The binder covers a patch of β-strands and neighbouring loops on a LytR/AlgR family response regulator transcription factor from Arcicella. This surface presents aliphatic side chains, tyrosines, an asparagine, a lysine and exposed backbone.

Target sequence: MKNQKDSEREIVNVGVDKIEVSDIVMLQATINYTIIYMNNGKQYLSAKTIKSYETLCKKESFLRIHRSYIINSEYLTDYSFVNSYVILSNTMKASISRRCRNQFKMYYVQRKKRMATQK

The starting binder is an antibody Fv: VH: QVQLVQSGAEVKETGESLNISCKVSGNSLTSYWISWVRQMPGNGLEWMGRIDPSDSETNYRPSFQGHVTISADKSTSTAYLQWRSLKASDTAMYYCARQPGGDIIPIDQIRSFDIWGQGTMVTVSS VL: EIVMTQSPLTLPVTPGAPASISCRSSQSIPEIGGYTLVDWYLQKPGQSPQLLIYLVSKRYSGVPDRFSGSGSGTDFTLKISRVEAEDVGVYYCMQSHSGFDFGQGTRLEIK

Residues are numbered sequentially along each chain, not by an antibody scheme. All structures and outcomes here are computed predictions, and none has been checked by experiment. Each variant is made from, and compared with, the best design so far, called the incumbent.

## VH position 30

What does VH Thr30Ile do in CDR-H1?

The variant ranks about level with the starting design, which stays. Neither side chain holds a steady target contact. Elsewhere, VH Asp103 loses its backbone hydrogen bonds to target Ser46 and Ala47, at no evident cost.

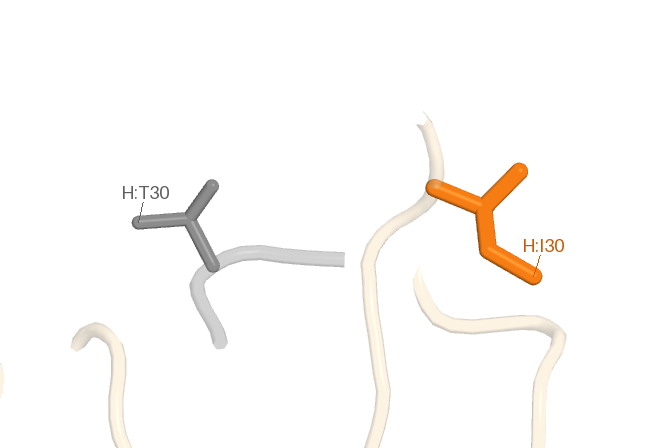
VH Thr30Ile, with the old side chain in gray overlaid on the new pose in orange; target residues, blue in close-ups, are too distant to appear. The close-ups each come from a single predicted structure, whose polar contacts are dashed; some don't hold up in repeat predictions, and the text doesn't count them.

## VH position 52

How does VH Asp52Ala fare in CDR-H2?

Its rank is essentially unchanged, and it is not kept. Alanine gives up a salt bridge to target Lys48. VH Asp55 and Glu57 also pair with that lysine, which may make one carboxylate dispensable.

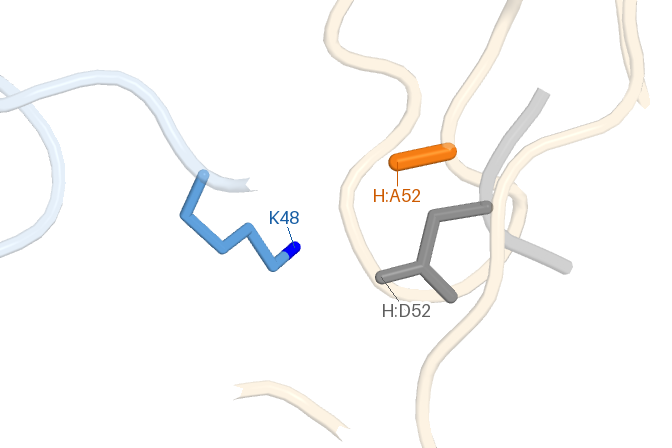
VH Asp52Ala beside target Lys48.

## VH positions 105 and 106

What happens when VH Ile105Met and Pro106Ile enter CDR-H3 together?

The pair ranks lower. In the incumbent, VH Ile105 makes a backbone hydrogen bond with target Leu45, and VH Pro106 rests on target Tyr44. The variant cannot be placed reliably on the target, so its contacts are unknown, and neither substitution can be singled out.

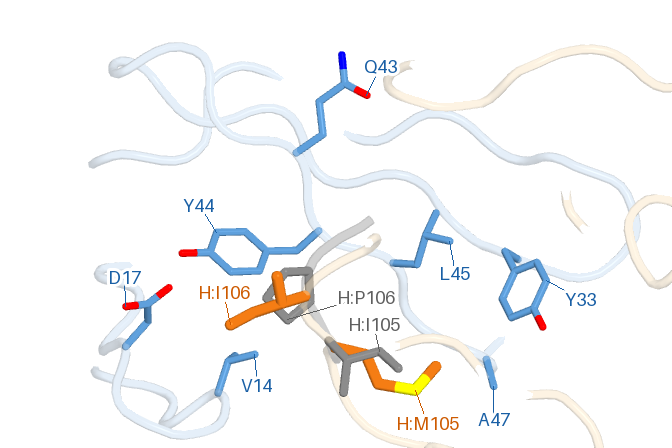
VH Ile105Met and Pro106Ile, with target residues including Val14, Tyr44 and Leu45.

## VL position 99

Does VL Gly99Thr in CDR-L3 change the ranking?

Hardly at all, so the starting design remains. The hydrogen bond to target Asn32 persists, plausibly because it comes from the backbone, which threonine also supplies. VH Ile107 loses its packing against target Gln43.

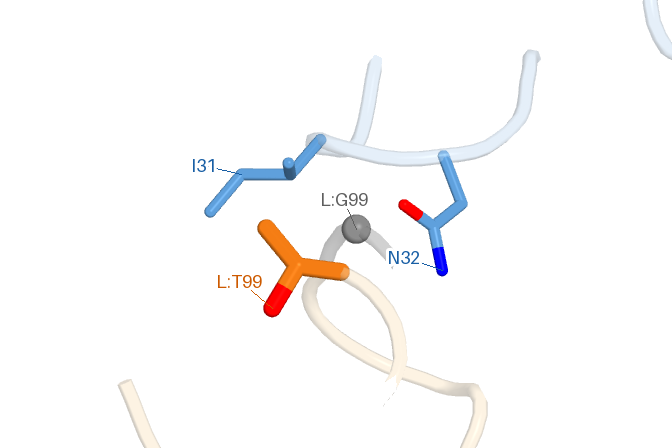
VL Gly99Thr near target Ile31 and Asn32.

## VL position 100

What comes of VL Phe100Trp, next along CDR-L3?

This variant ranks higher and becomes the incumbent. Both rings lie against target Asn32, but the larger indole may cover it more fully. Elsewhere, VH Trp33 gains contact with target Tyr33, while VH Asp103 loses its backbone hydrogen bond to target Ser46.

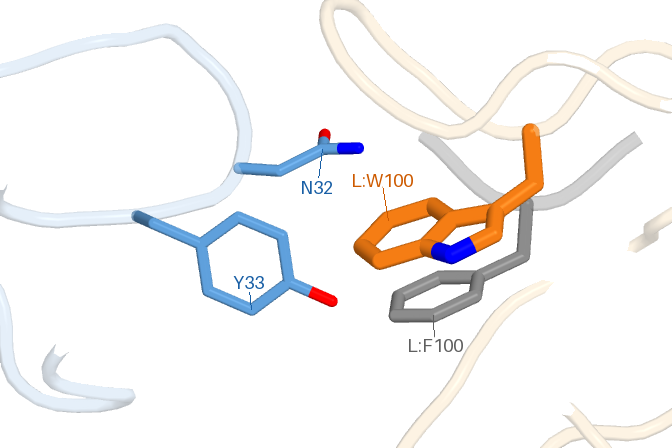
VL Phe100Trp with target Asn32 and Tyr33.

## VL position 97

How does VL His97Tyr in CDR-L3 compare?

It ranks about the same and is set aside. In this incumbent, histidine only grazes target Thr30, Ile31 and Asn32. Tyrosine reaches far enough to settle against Thr30, but that contact brings no clear advantage.

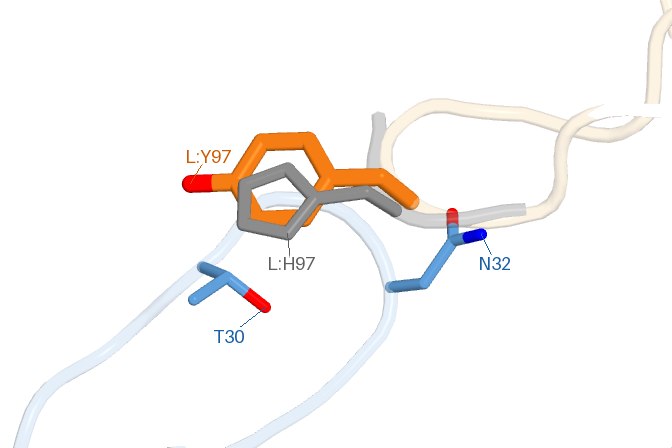
VL His97Tyr near target Thr30 and Asn32.

## VH 106 with VL 97

What if VH Pro106Ser accompanies VL His97Asp?

Together they rank lower. The incumbent's proline touches target Val14 and Tyr44, whereas serine retains only Tyr44. Aspartate, like histidine, merely brushes target residues 30 to 32, and VL Ile32 loses contact with target Leu45. Reduced hydrophobic packing is a plausible cause, though the two substitutions' effects cannot be separated.

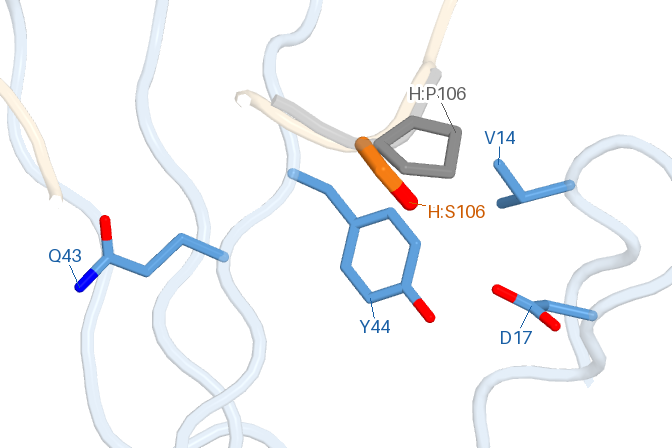
VH Pro106Ser with target Val14, Asp17, Gln43 and Tyr44.

## VH position 103

Where does VH Asp103Thr in CDR-H3 leave the design?

It ranks roughly level, and the incumbent stands. Aspartate skims target residues 45 to 48, while threonine forms a backbone hydrogen bond with Ala47 and leans on Lys48. VH Trp33 loses contact with target Tyr33, perhaps offsetting those gains.

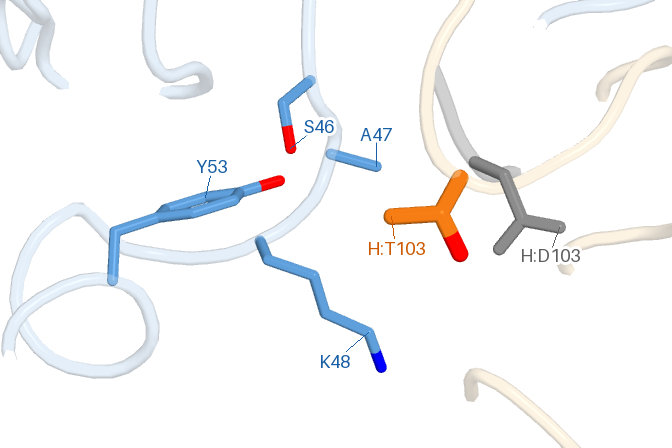
VH Asp103Thr among target Ser46, Ala47, Lys48 and Tyr53.

## VH position 106

What does VH Pro106Phe do on its own?

It ranks far lower. Phenylalanine keeps target Tyr44 but trades Val14 for Lys42. VH Ile104 gains contacts with target Gly15 and Tyr53, while VL Ile32 and Ser98 lose target Leu45 and Ile31, respectively. Proline's compact, rigid ring may hold CDR-H3 in a shape that lets both chains sit well.

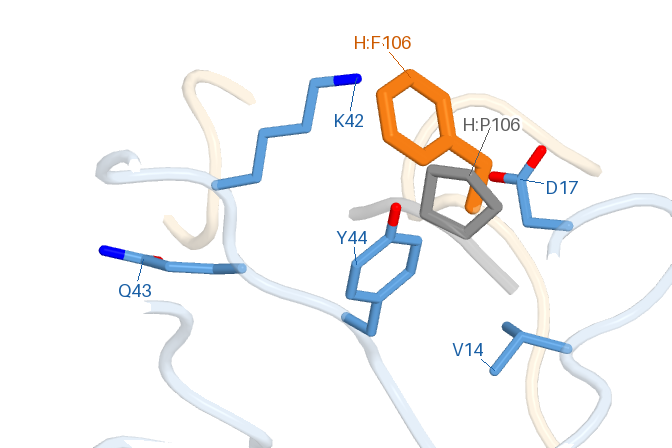
VH Pro106Phe, with target residues including Val14, Lys42 and Tyr44.

## VL position 100 again

How does the design respond to VL Trp100Thr?

The variant ranks lower, so tryptophan stays. Its indole lies against target Asn32, whereas threonine makes no lasting target contact. Taken with the phenylalanine result, this suggests that a large ring is useful for reaching the asparagine.

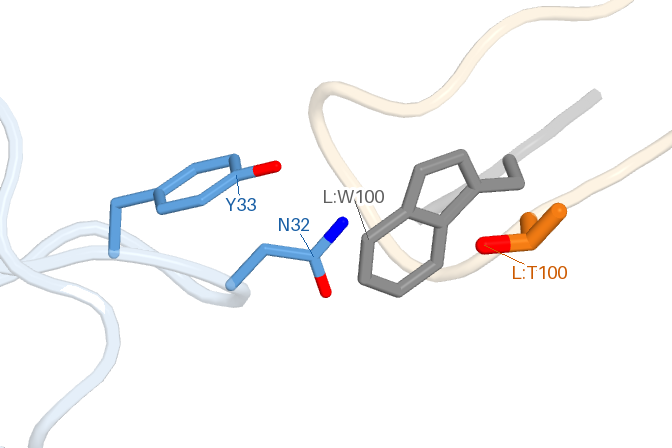
VL Trp100Thr with target Asn32 and Tyr33.

## VH positions 55 and 106

What follows from combining VH Asp55Tyr and Pro106Ile?

The combination ranks far lower. In CDR-H2, a salt bridge to target Lys48 gives way to uncharged packing against it. In CDR-H3, isoleucine keeps target Tyr44 but loses Val14. Either change, or both, could account for the drop.

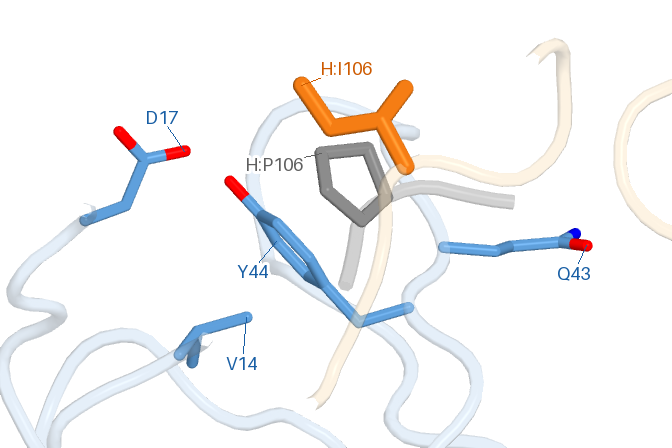
VH Pro106Ile with target Val14, Asp17, Gln43 and Tyr44.

## VL position 37

How does VL Leu37Phe fare in CDR-L1?

It ranks higher and joins VL Trp100 in the incumbent. Leucine touches only target Tyr33, while phenylalanine spans Tyr33 and Leu45, a hydrophobic pair that probably suits a broad ring. VH Ile107 and VL Ile32 give up packing on target Leu45 and gain target Ile35 and Thr30, respectively. VH Asp103 also comes to rest on target Lys48.

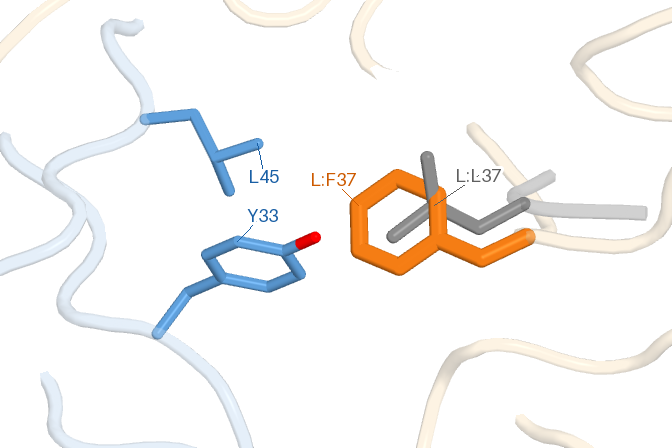
VL Leu37Phe beside target Tyr33 and Leu45.

## VH 105 with VL 97

What is the effect of VH Ile105Leu plus VL His97Phe?

This variant ranks lower. Leucine preserves the backbone hydrogen bond with target Leu45. In the current incumbent, VL His97 has a backbone hydrogen bond to target Asn32, but phenylalanine only brushes Ile31 and Asn32. VH Ile107 shifts its packing from target Ile35 to Leu45, and VH Asp103 leaves target Lys48. The pair alone cannot show which substitution matters.

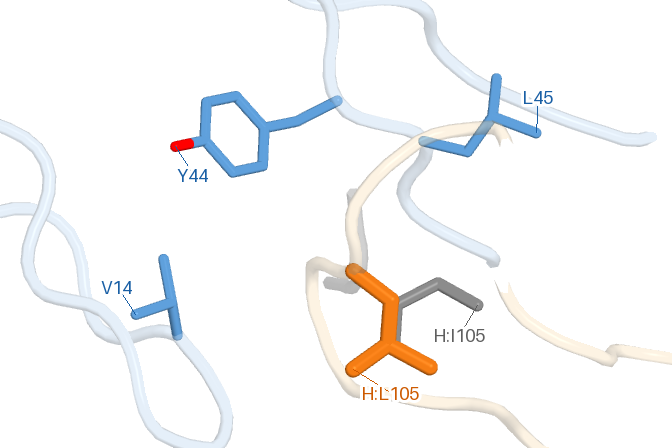
VH Ile105Leu with target Val14, Tyr44 and Leu45.

## VL position 97 again

And what about VL His97Phe alone?

It also ranks lower. The hydrogen bond to target Asn32 disappears again, as does the contact between VH Asp103 and target Lys48, so this substitution could explain the previous result. Tyrosine is tolerated in an earlier incumbent, which hints that polarity or context matters more than ring size.

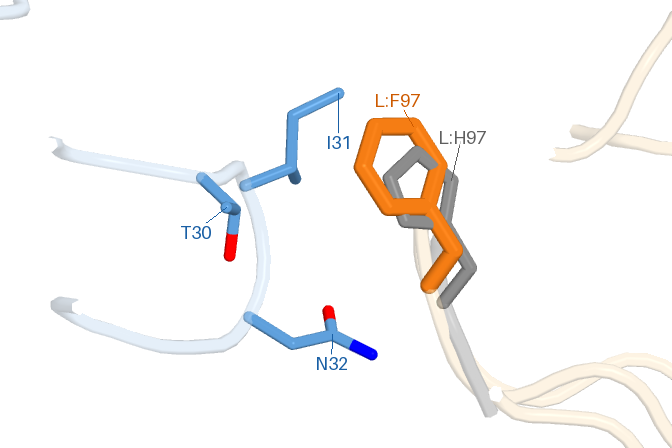
VL His97Phe near target Thr30, Ile31 and Asn32.

## VL position 37 again

Where does VL Phe37Met rank?

It ranks lower, and phenylalanine is retained. Methionine still reaches target Tyr33 and Leu45, although VH Ile107 loses target Ile35. With both leucine and methionine behind phenylalanine, a flat, rigid ring seems to fit here better than a flexible chain.

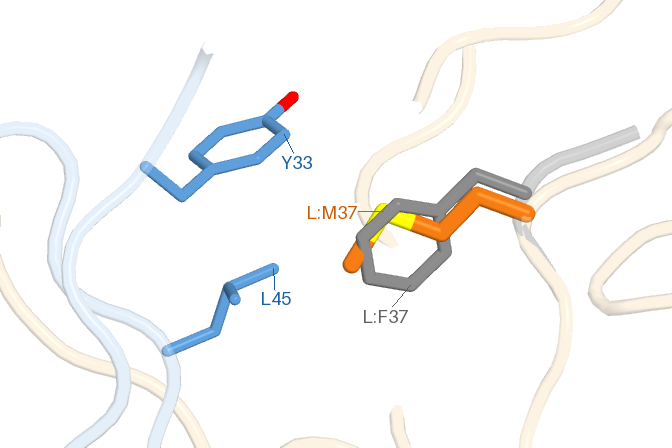
VL Phe37Met beside target Tyr33 and Leu45.

## VH position 33

What does VH Trp33Lys do in CDR-H1?

The design ranks lower with it. Tryptophan lies against target Tyr33 and Ala47, while lysine makes only glancing contact with Ala47. VH Ile107 also moves from target Ile35 to Leu45. A charged, flexible chain is probably a poor replacement for the indole's broad face.

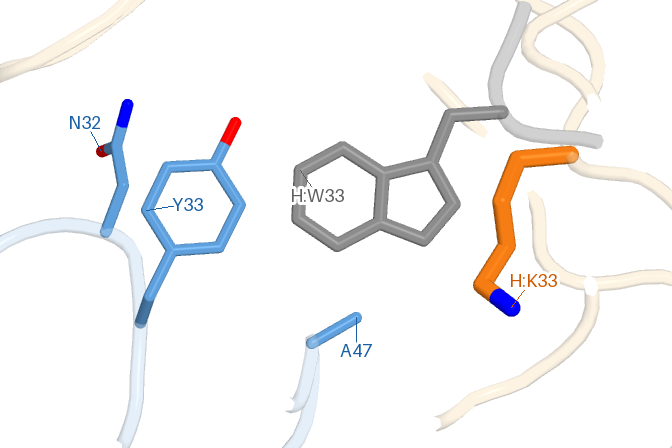
VH Trp33Lys with target Asn32, Tyr33 and Ala47.

## VH positions 30 and 110

How do VH Thr30Ile and Ile110Phe fare together?

They rank higher, and both are carried forward. VH position 30 still has no steady target contact. In CDR-H3, Ile110 has none either, but Phe110 meets target Tyr33 and Leu45. VL Ser96 gains hydrogen bonds to target Tyr33, and VH Ile107 regains Leu45. In exchange, VH Trp33 loses target Tyr33, and VH Asp103 loses target Ala47 and Lys48.

Because Thr30Ile alone makes little difference to the starting design, the added ring is the likelier cause, though no variant isolates it.

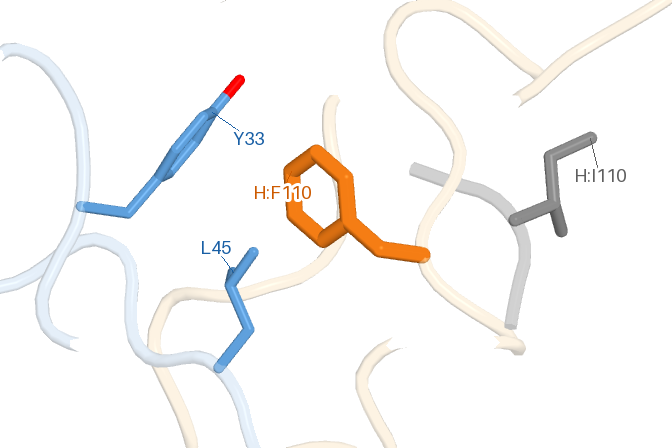
VH Ile110Phe beside target Tyr33 and Leu45.

## The resulting design

The best design overall carries VH Thr30Ile and Ile110Phe with VL Leu37Phe and Phe100Trp. It ranks far higher than the start, and its interface is predicted with moderate confidence.

Its sequence: VH: QVQLVQSGAEVKETGESLNISCKVSGNSLISYWISWVRQMPGNGLEWMGRIDPSDSETNYRPSFQGHVTISADKSTSTAYLQWRSLKASDTAMYYCARQPGGDIIPIDQFRSFDIWGQGTMVTVSS VL: EIVMTQSPLTLPVTPGAPASISCRSSQSIPEIGGYTFVDWYLQKPGQSPQLLIYLVSKRYSGVPDRFSGSGSGTDFTLKISRVEAEDVGVYYCMQSHSGWDFGQGTRLEIK

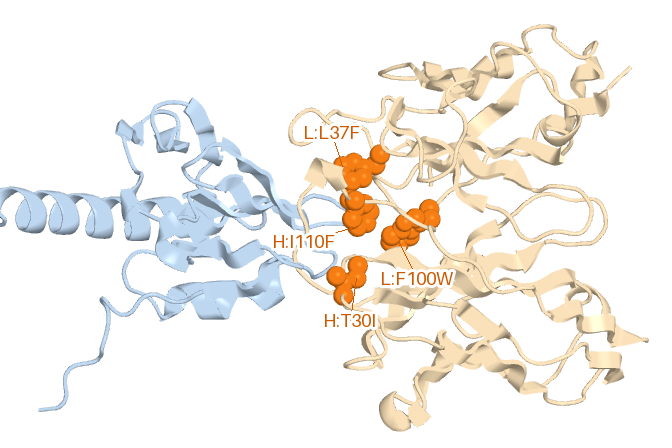
The whole final complex, with the target pale blue, the binder pale orange and the side chains that differ from the start as orange spheres.

What, then, does this target want from a binder?

The predictions favor aromatic rings around target Asn32, Tyr33 and Leu45. VL Phe37 and VH Phe110 share Tyr33 and Leu45, VL Trp100 covers Asn32, and VH Trp33 rests on target Ala47. Backbone hydrogen bonds frame this packing: VH Gly101, Ile105 and Ile107 pair with target Ala47, Leu45 and Gln43, while VL Ser96, His97 and Gly99 hold target Asn32. Hydrophobic VH Ile104 covers target Val14, Ile36 and Tyr44, with VH Pro106 also on Tyr44. Acidic VH Asp52, Asp55 and Glu57 surround target Lys48, though Asp52 appears dispensable in the starting design.

The predictions discourage trading the rings at VL 37, VL 100 or VH 33 for the non-aromatic side chains tried, and placing phenylalanine at VL 97. They also favor leaving VH Pro106 alone: every variant that replaces it ranks lower, although only phenylalanine is tried there by itself.